Student: A lone tyrosine sits in a loop at the binding site of this target, an anti-sigma factor antagonist from Actinomycetes.

The target sequence is: MHVSHLAVSQHTTASGVHVLTLSGEIDYSSVAFAGWAFDSGAGDRCAPRTVIDFEHVTFMDCSGISFLVHAHRAAQEHDGWIRLANIAPPVQRLLHLVGLADLLPTYATLEAAFPS

The starting 84-residue minibinder is: MARRMLREYLRELKREAREVGRDRRGINELQAELFRFLLGDLGFDEFKVGSMSSKDFDEILEELQDADEEEIDELAQEIVEEYQ

A model of the two together, with the target as the first chain:
């Protein structure tokens, strides 16, 4: 599913973890598709346990921050979580500037973000 | 108290925005710094602050560009009402 420069794909692991894969640019024009995919992949009854894979994210502005804040809060309201994998330096810098680096667990690889 | 602190912050933001100009990366960093100020220093609600889009921030900068002190104070109150 793709409208601007953001491609979104998703799947759920056998253990029930939703994997949201983002490729391209996260900005005002594209962020709604990430939101829709996050909401859809969580299922209707399950606590959302979501790993967001940033390996192919080339740009993110504060619209992306807004999405992450919303996803974090939504997950916590249902006793779930979100985890961020493959954060590139520009995105990592943005998370630090807003003060979210301590609130959103980040992982060097997608594999490391999965619960043991 | 939030209004007064935000008014002072906006005065500084106005000056910084002039230096950044139209550099999209610089503008994005200014918005990130405002997020940190609202969340960390003013204690605003995480969900409400997170709802500020890049377009919303562009509108804030546009209003701030030629604002006098009274207009800066009014903008501070609008931000408090929307995001606190």

How should I read the comparisons?

Tutor: The structures and binding outcomes are all computed, not measured. Each candidate is built on and compared with the reference, the best design so far.

Student: What does Arg36Met do in the binder's second helix?

Tutor: It is predicted to be damaging, so arginine stays. Arg36 rests against target Val98, while the candidate has no reliable bound structure to explain the loss.

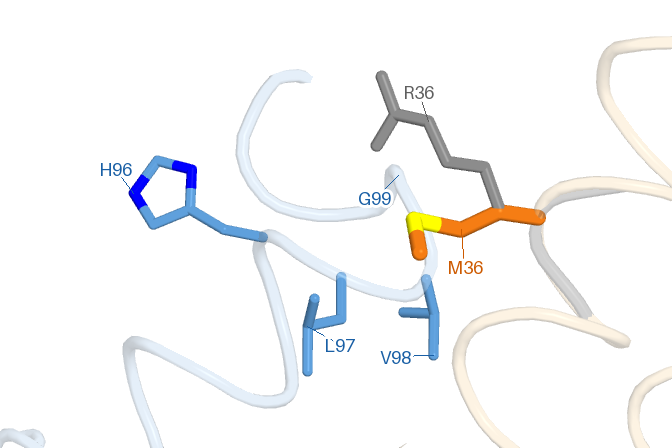
Arg36Met is overlaid on the earlier pose near target His96, Leu97, Val98 and Gly99, with the old side chain gray, the new orange and target residues blue. In every panel, a dashed line is a polar contact in that particular model; the text follows the consensus of the predictions, so the two can differ.

Student: And Asn28Ser/Gly40Gln, in the same helix?

Tutor: The pair comes out ahead in the prediction and becomes the reference. Asn28 hydrogen-bonds to the backbone of target Met60 and Cys62; serine gives up those bonds, stays against Asp61 and adds Phe59. Gln40 grazes target Val98 and Gly99, where glycine has no consistent contact. Neither substitution can be credited alone.

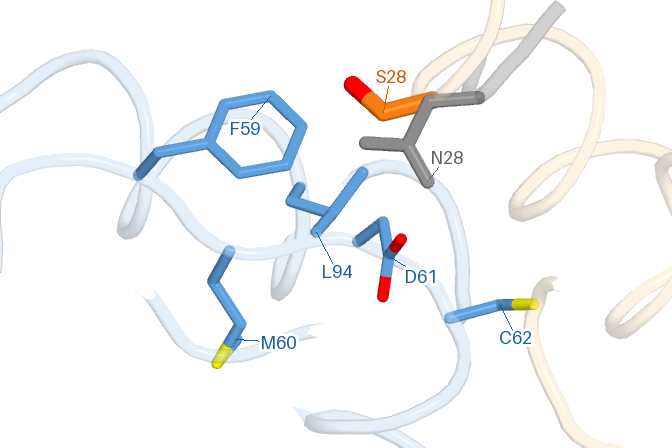
Asn28Ser is shown with target Phe59, Met60, Asp61 and Cys62.

Student: What about Ser28Ala?

Tutor: Alanine is predicted to bind more tightly and is kept. It remains against target Asp61 and trades Phe59 for Leu94. A small, helix-favoring side chain probably suits this partly nonpolar spot better than a hydroxyl does.

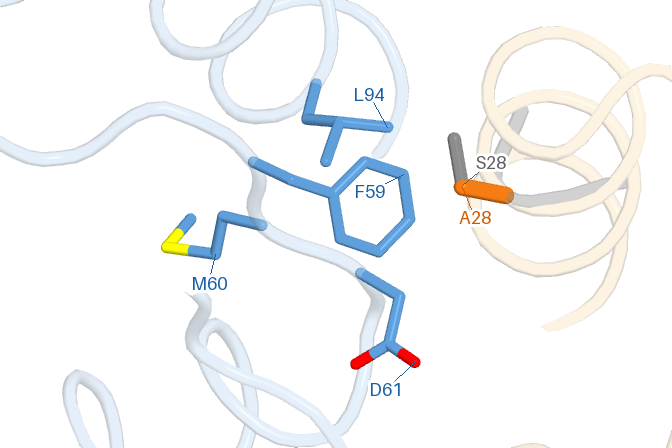
Ser28Ala appears beside target Phe59, Asp61 and Leu94.

Student: How does Arg36Met fare on this reference?

Tutor: Here it outperforms in silico and is carried forward. Methionine loses arginine's hydrogen bond to the target's His96 backbone but keeps Val98, a suitably hydrophobic partner. Elsewhere, binder Arg24 gains a salt bridge with target Asp27. The reversal suggests that the effect depends on the substitutions at binder positions 28 and 40.

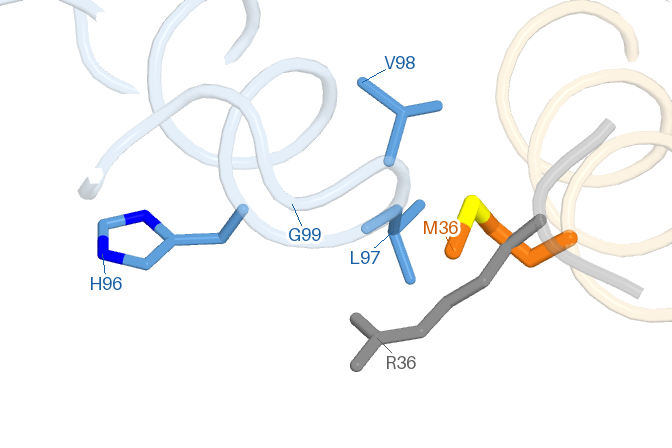
Arg36Met is drawn with target His96, Leu97 and Val98.

Student: What happens with Arg24Lys/Arg25His, earlier in that helix?

Tutor: This candidate underperforms in silico, so both arginines remain. Lys24 keeps the salt bridge to target Glu25 but loses Asp27. His25 still lies against target Phe59 and Pro90 but drops the hydrogen bond to Thr58's backbone. Arginine's reach and multiple hydrogen-bond donors may matter at either position.

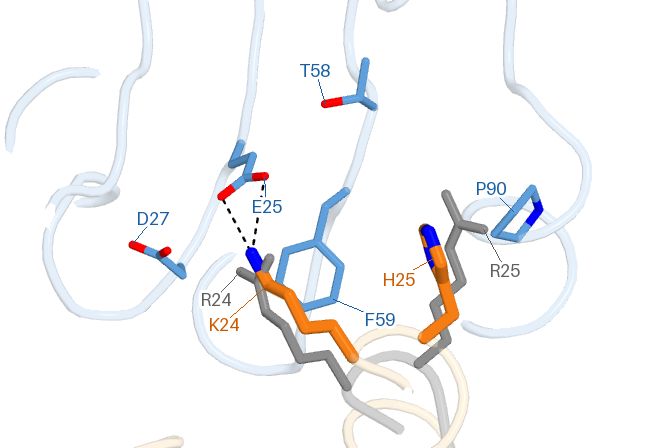
Arg24Lys/Arg25His is shown with target Glu25, Asp27, Thr58, Phe59 and Pro90.

Student: And Glu33Trp/Ser54Arg, in the second and fourth helices?

Tutor: It falls far behind in the prediction and is dropped. In the reference, Glu33 only brushes target Leu97, and Ser54 hydrogen-bonds to target Asp61. Both replacements are bulkier, but the candidate cannot be placed reliably, leaving the cause open.

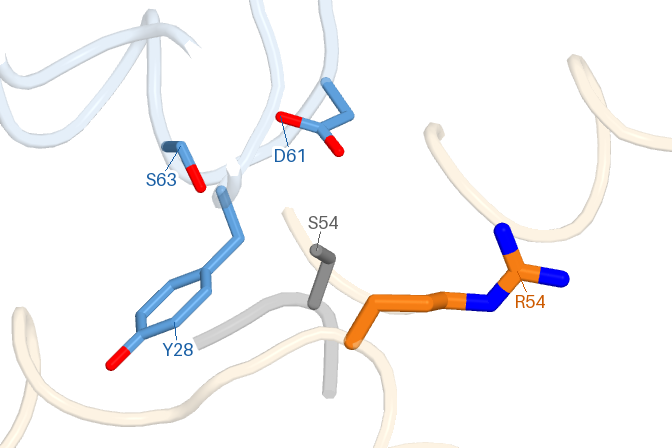
Ser54Arg appears with target Tyr28, Asp61 and Ser63.

Student: What does Glu29Pro do in the second helix?

Tutor: It is predicted to be very damaging. Glu29 lies along target Arg93 and Leu97 and forms a salt bridge with Arg93, whereas proline touches only Leu94. Lacking a backbone amide hydrogen, proline may also distort the helix.

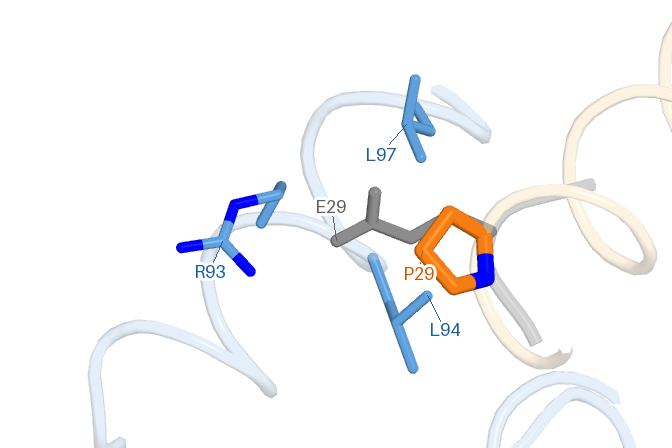
Glu29Pro is drawn beside target Arg93, Leu94 and Leu97.

Student: How about Arg24Ile?

Tutor: Predicted binding is much weaker. Arg24 pairs with target Glu25 and Asp27 and leans on Phe59. Isoleucine cannot form those salt bridges, a plausible cause, though the candidate's placement is too uncertain to confirm it.

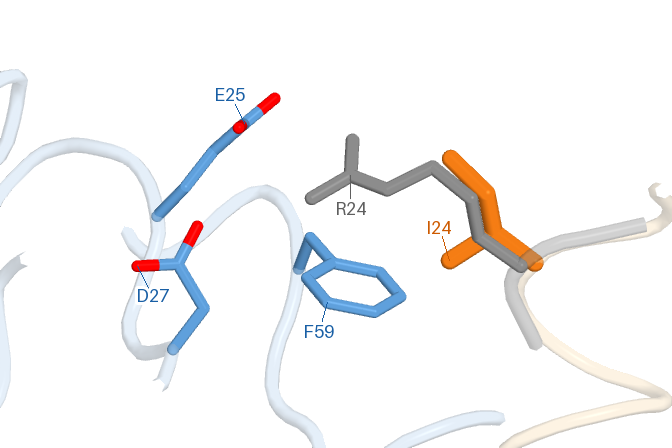
Arg24Ile is overlaid on the earlier pose near target Glu25, Asp27 and Phe59.

Student: And Gly50Leu, in the third helix?

Tutor: Leucine is predicted to be advantageous and joins the reference. Glycine hardly reaches target Ser66, while Leu50 makes a backbone hydrogen bond to it and settles against Val69. The larger side chain likely covers hydrophobic surface and may steady its own helix.

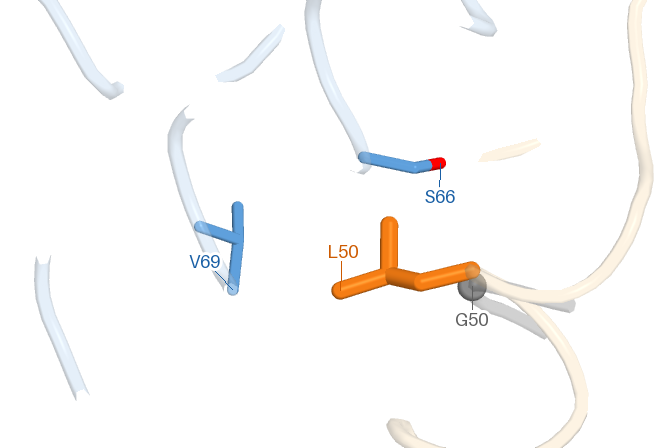
Gly50Leu is shown with target Ser66 and Val69.

Student: What comes of Glu29Asp?

Tutor: It comes out behind in the prediction. Aspartate retains the salt bridge with target Arg93 and the Leu97 contact, but no longer nestles along Arg93. Binder Ser54 also loses contacts. Charge alone appears insufficient when the side chain is shorter.

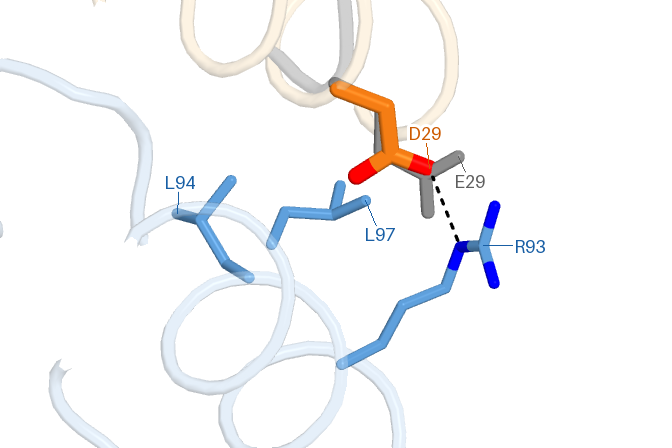
Glu29Asp appears beside target Arg93, Leu94 and Leu97.

Student: What about Ser54Arg by itself?

Tutor: It is predicted to bind far more weakly. Serine hydrogen-bonds to target Asp61, Ser63 and the backbone of Tyr28. Arginine exchanges that network for a salt bridge with Asp61 and contact with Tyr28, which binder Lys55 stops touching. This spot seems to need a small polar residue more than a complementary charge.

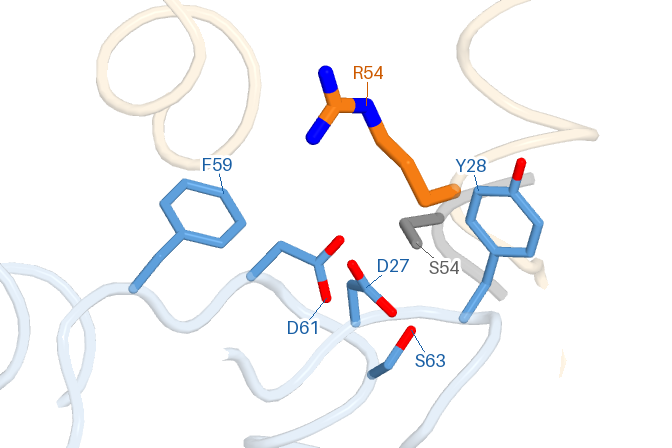
Ser54Arg is drawn among target Asp27, Tyr28, Phe59, Asp61 and Ser63.

Student: And Ser53Asn, in the adjoining loop?

Tutor: It is predicted to be tolerated, with no clear change, so the reference stands. Serine skims target Tyr28 and Ser63; asparagine sits more fully against Tyr28. Neighboring Ser54 loses part of its network, perhaps cancelling any gain.

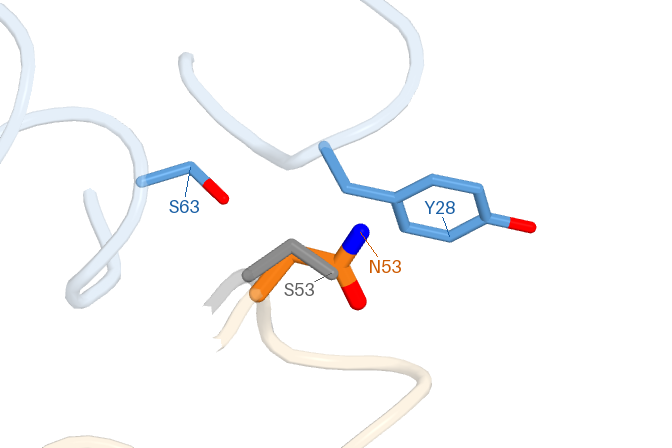
Ser53Asn is shown with target Tyr28 and Ser63.

Student: How does Glu29Trp compare?

Tutor: It comes out about level in the prediction, and glutamate stays. Tryptophan forfeits the salt bridge but covers target Arg93, Leu94 and Leu97. Taken with proline and aspartate, this suggests that lying along Arg93 matters, and that broader packing can replace the charge.

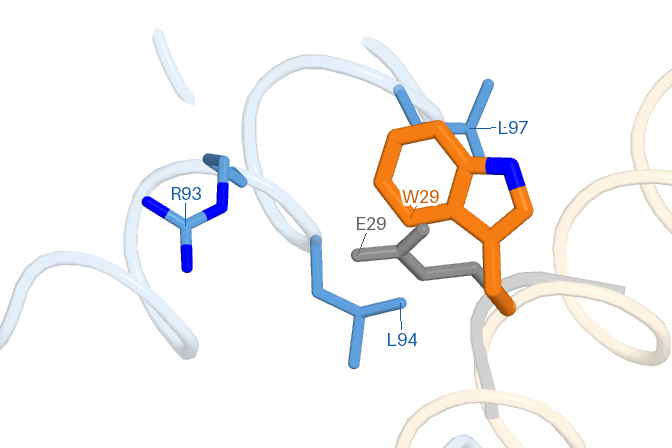
Glu29Trp appears with target Arg93, Leu94 and Leu97.

Student: What does Arg24Glu do?

Tutor: It underperforms badly in silico. Contact with target Phe59 survives, but the salt bridge to Glu25 goes. A negative side chain is probably repelled by that acidic loop.

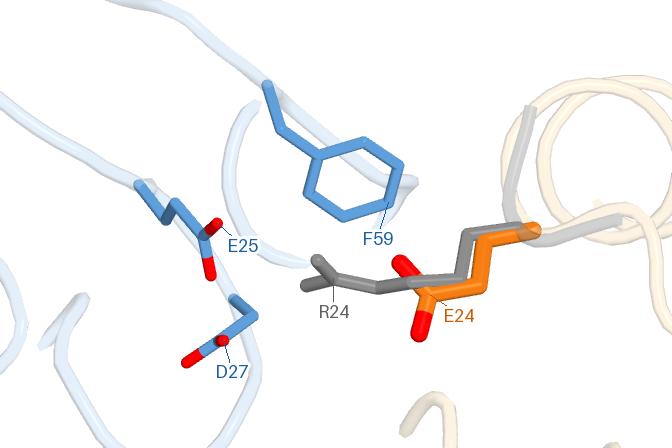
Arg24Glu is drawn near target Glu25, Asp27 and Phe59.

Student: And Phe47Asp, in the third helix?

Tutor: Tighter binding is predicted, making this the reference. Phenylalanine has no consistent target partner at this stage, while aspartate forms a salt bridge with target Arg73. Turning an idle hydrophobic group into a charge partner plausibly explains the gain.

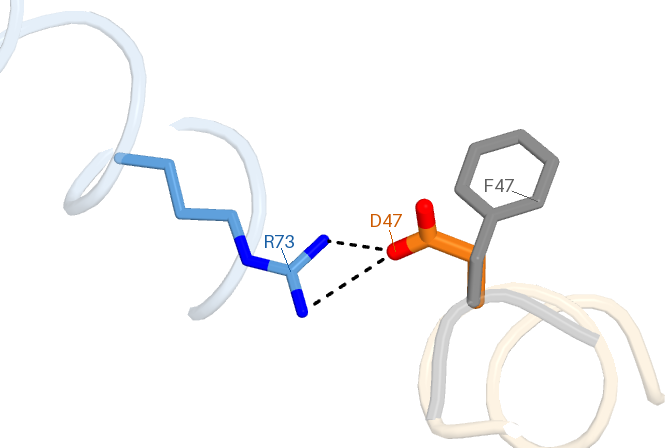
Phe47Asp is shown beside target Arg73.

Student: How does Arg24Ile fare in this background?

Tutor: Again it is predicted to be severely damaging. Arginine contacts target Glu25 and Phe59, while the candidate has no dependable bound arrangement. The result fits a need for positive charge here.

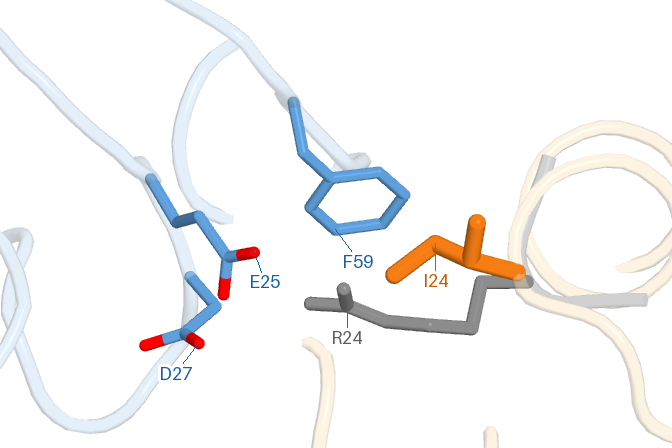
Arg24Ile is superimposed on the earlier pose beside target Glu25, Asp27 and Phe59.

Student: Which candidate ranks highest overall?

Tutor: The one carrying Asn28Ala/Arg36Met/Gly40Gln/Phe47Asp/Gly50Leu. It comes out far ahead of the start in the prediction, with a confidently modelled interface.

Its sequence is: MARRMLREYLRELKREAREVGRDRRGIAELQAELFMFLLQDLGFDEDKVLSMSSKDFDEILEELQDADEEEIDELAQEIVEEYQ

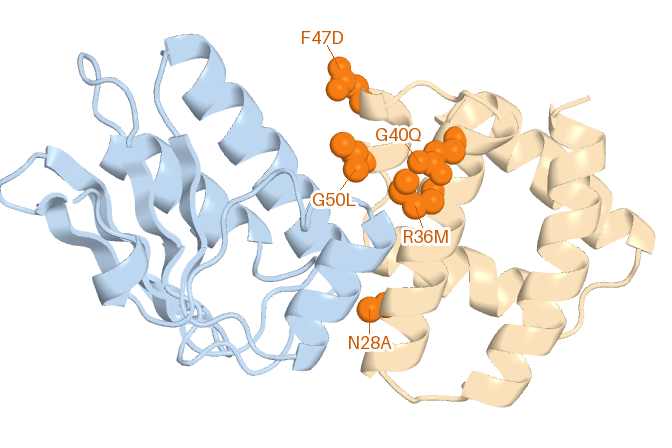
The final complex shows the target in pale blue and the binder in pale orange, with side chains that differ from the start as orange spheres.

Student: So what does this target want from a binder?

Tutor: Along the binder's second helix, the predictions favor Arg24 facing target Glu25 and Phe59, with Arg25 reaching Thr58 and Pro90. They prefer a small alanine at 28 against target Asp61, and a side chain at 29 long enough to lie along Arg93 and Leu97. Nonpolar Ala32, Phe35 and Met36 meet target Leu97, Cys62 and Val98 respectively, although methionine's advantage depends on context.

Further along, they favor an acid at 47 for target Arg73, leucine at 50 for Val69, and a small hydrogen-bonding serine at 54 for Tyr28, Asp61 and Ser63. They argue against isoleucine or glutamate at binder position 24, proline or aspartate at 29, and arginine at 54.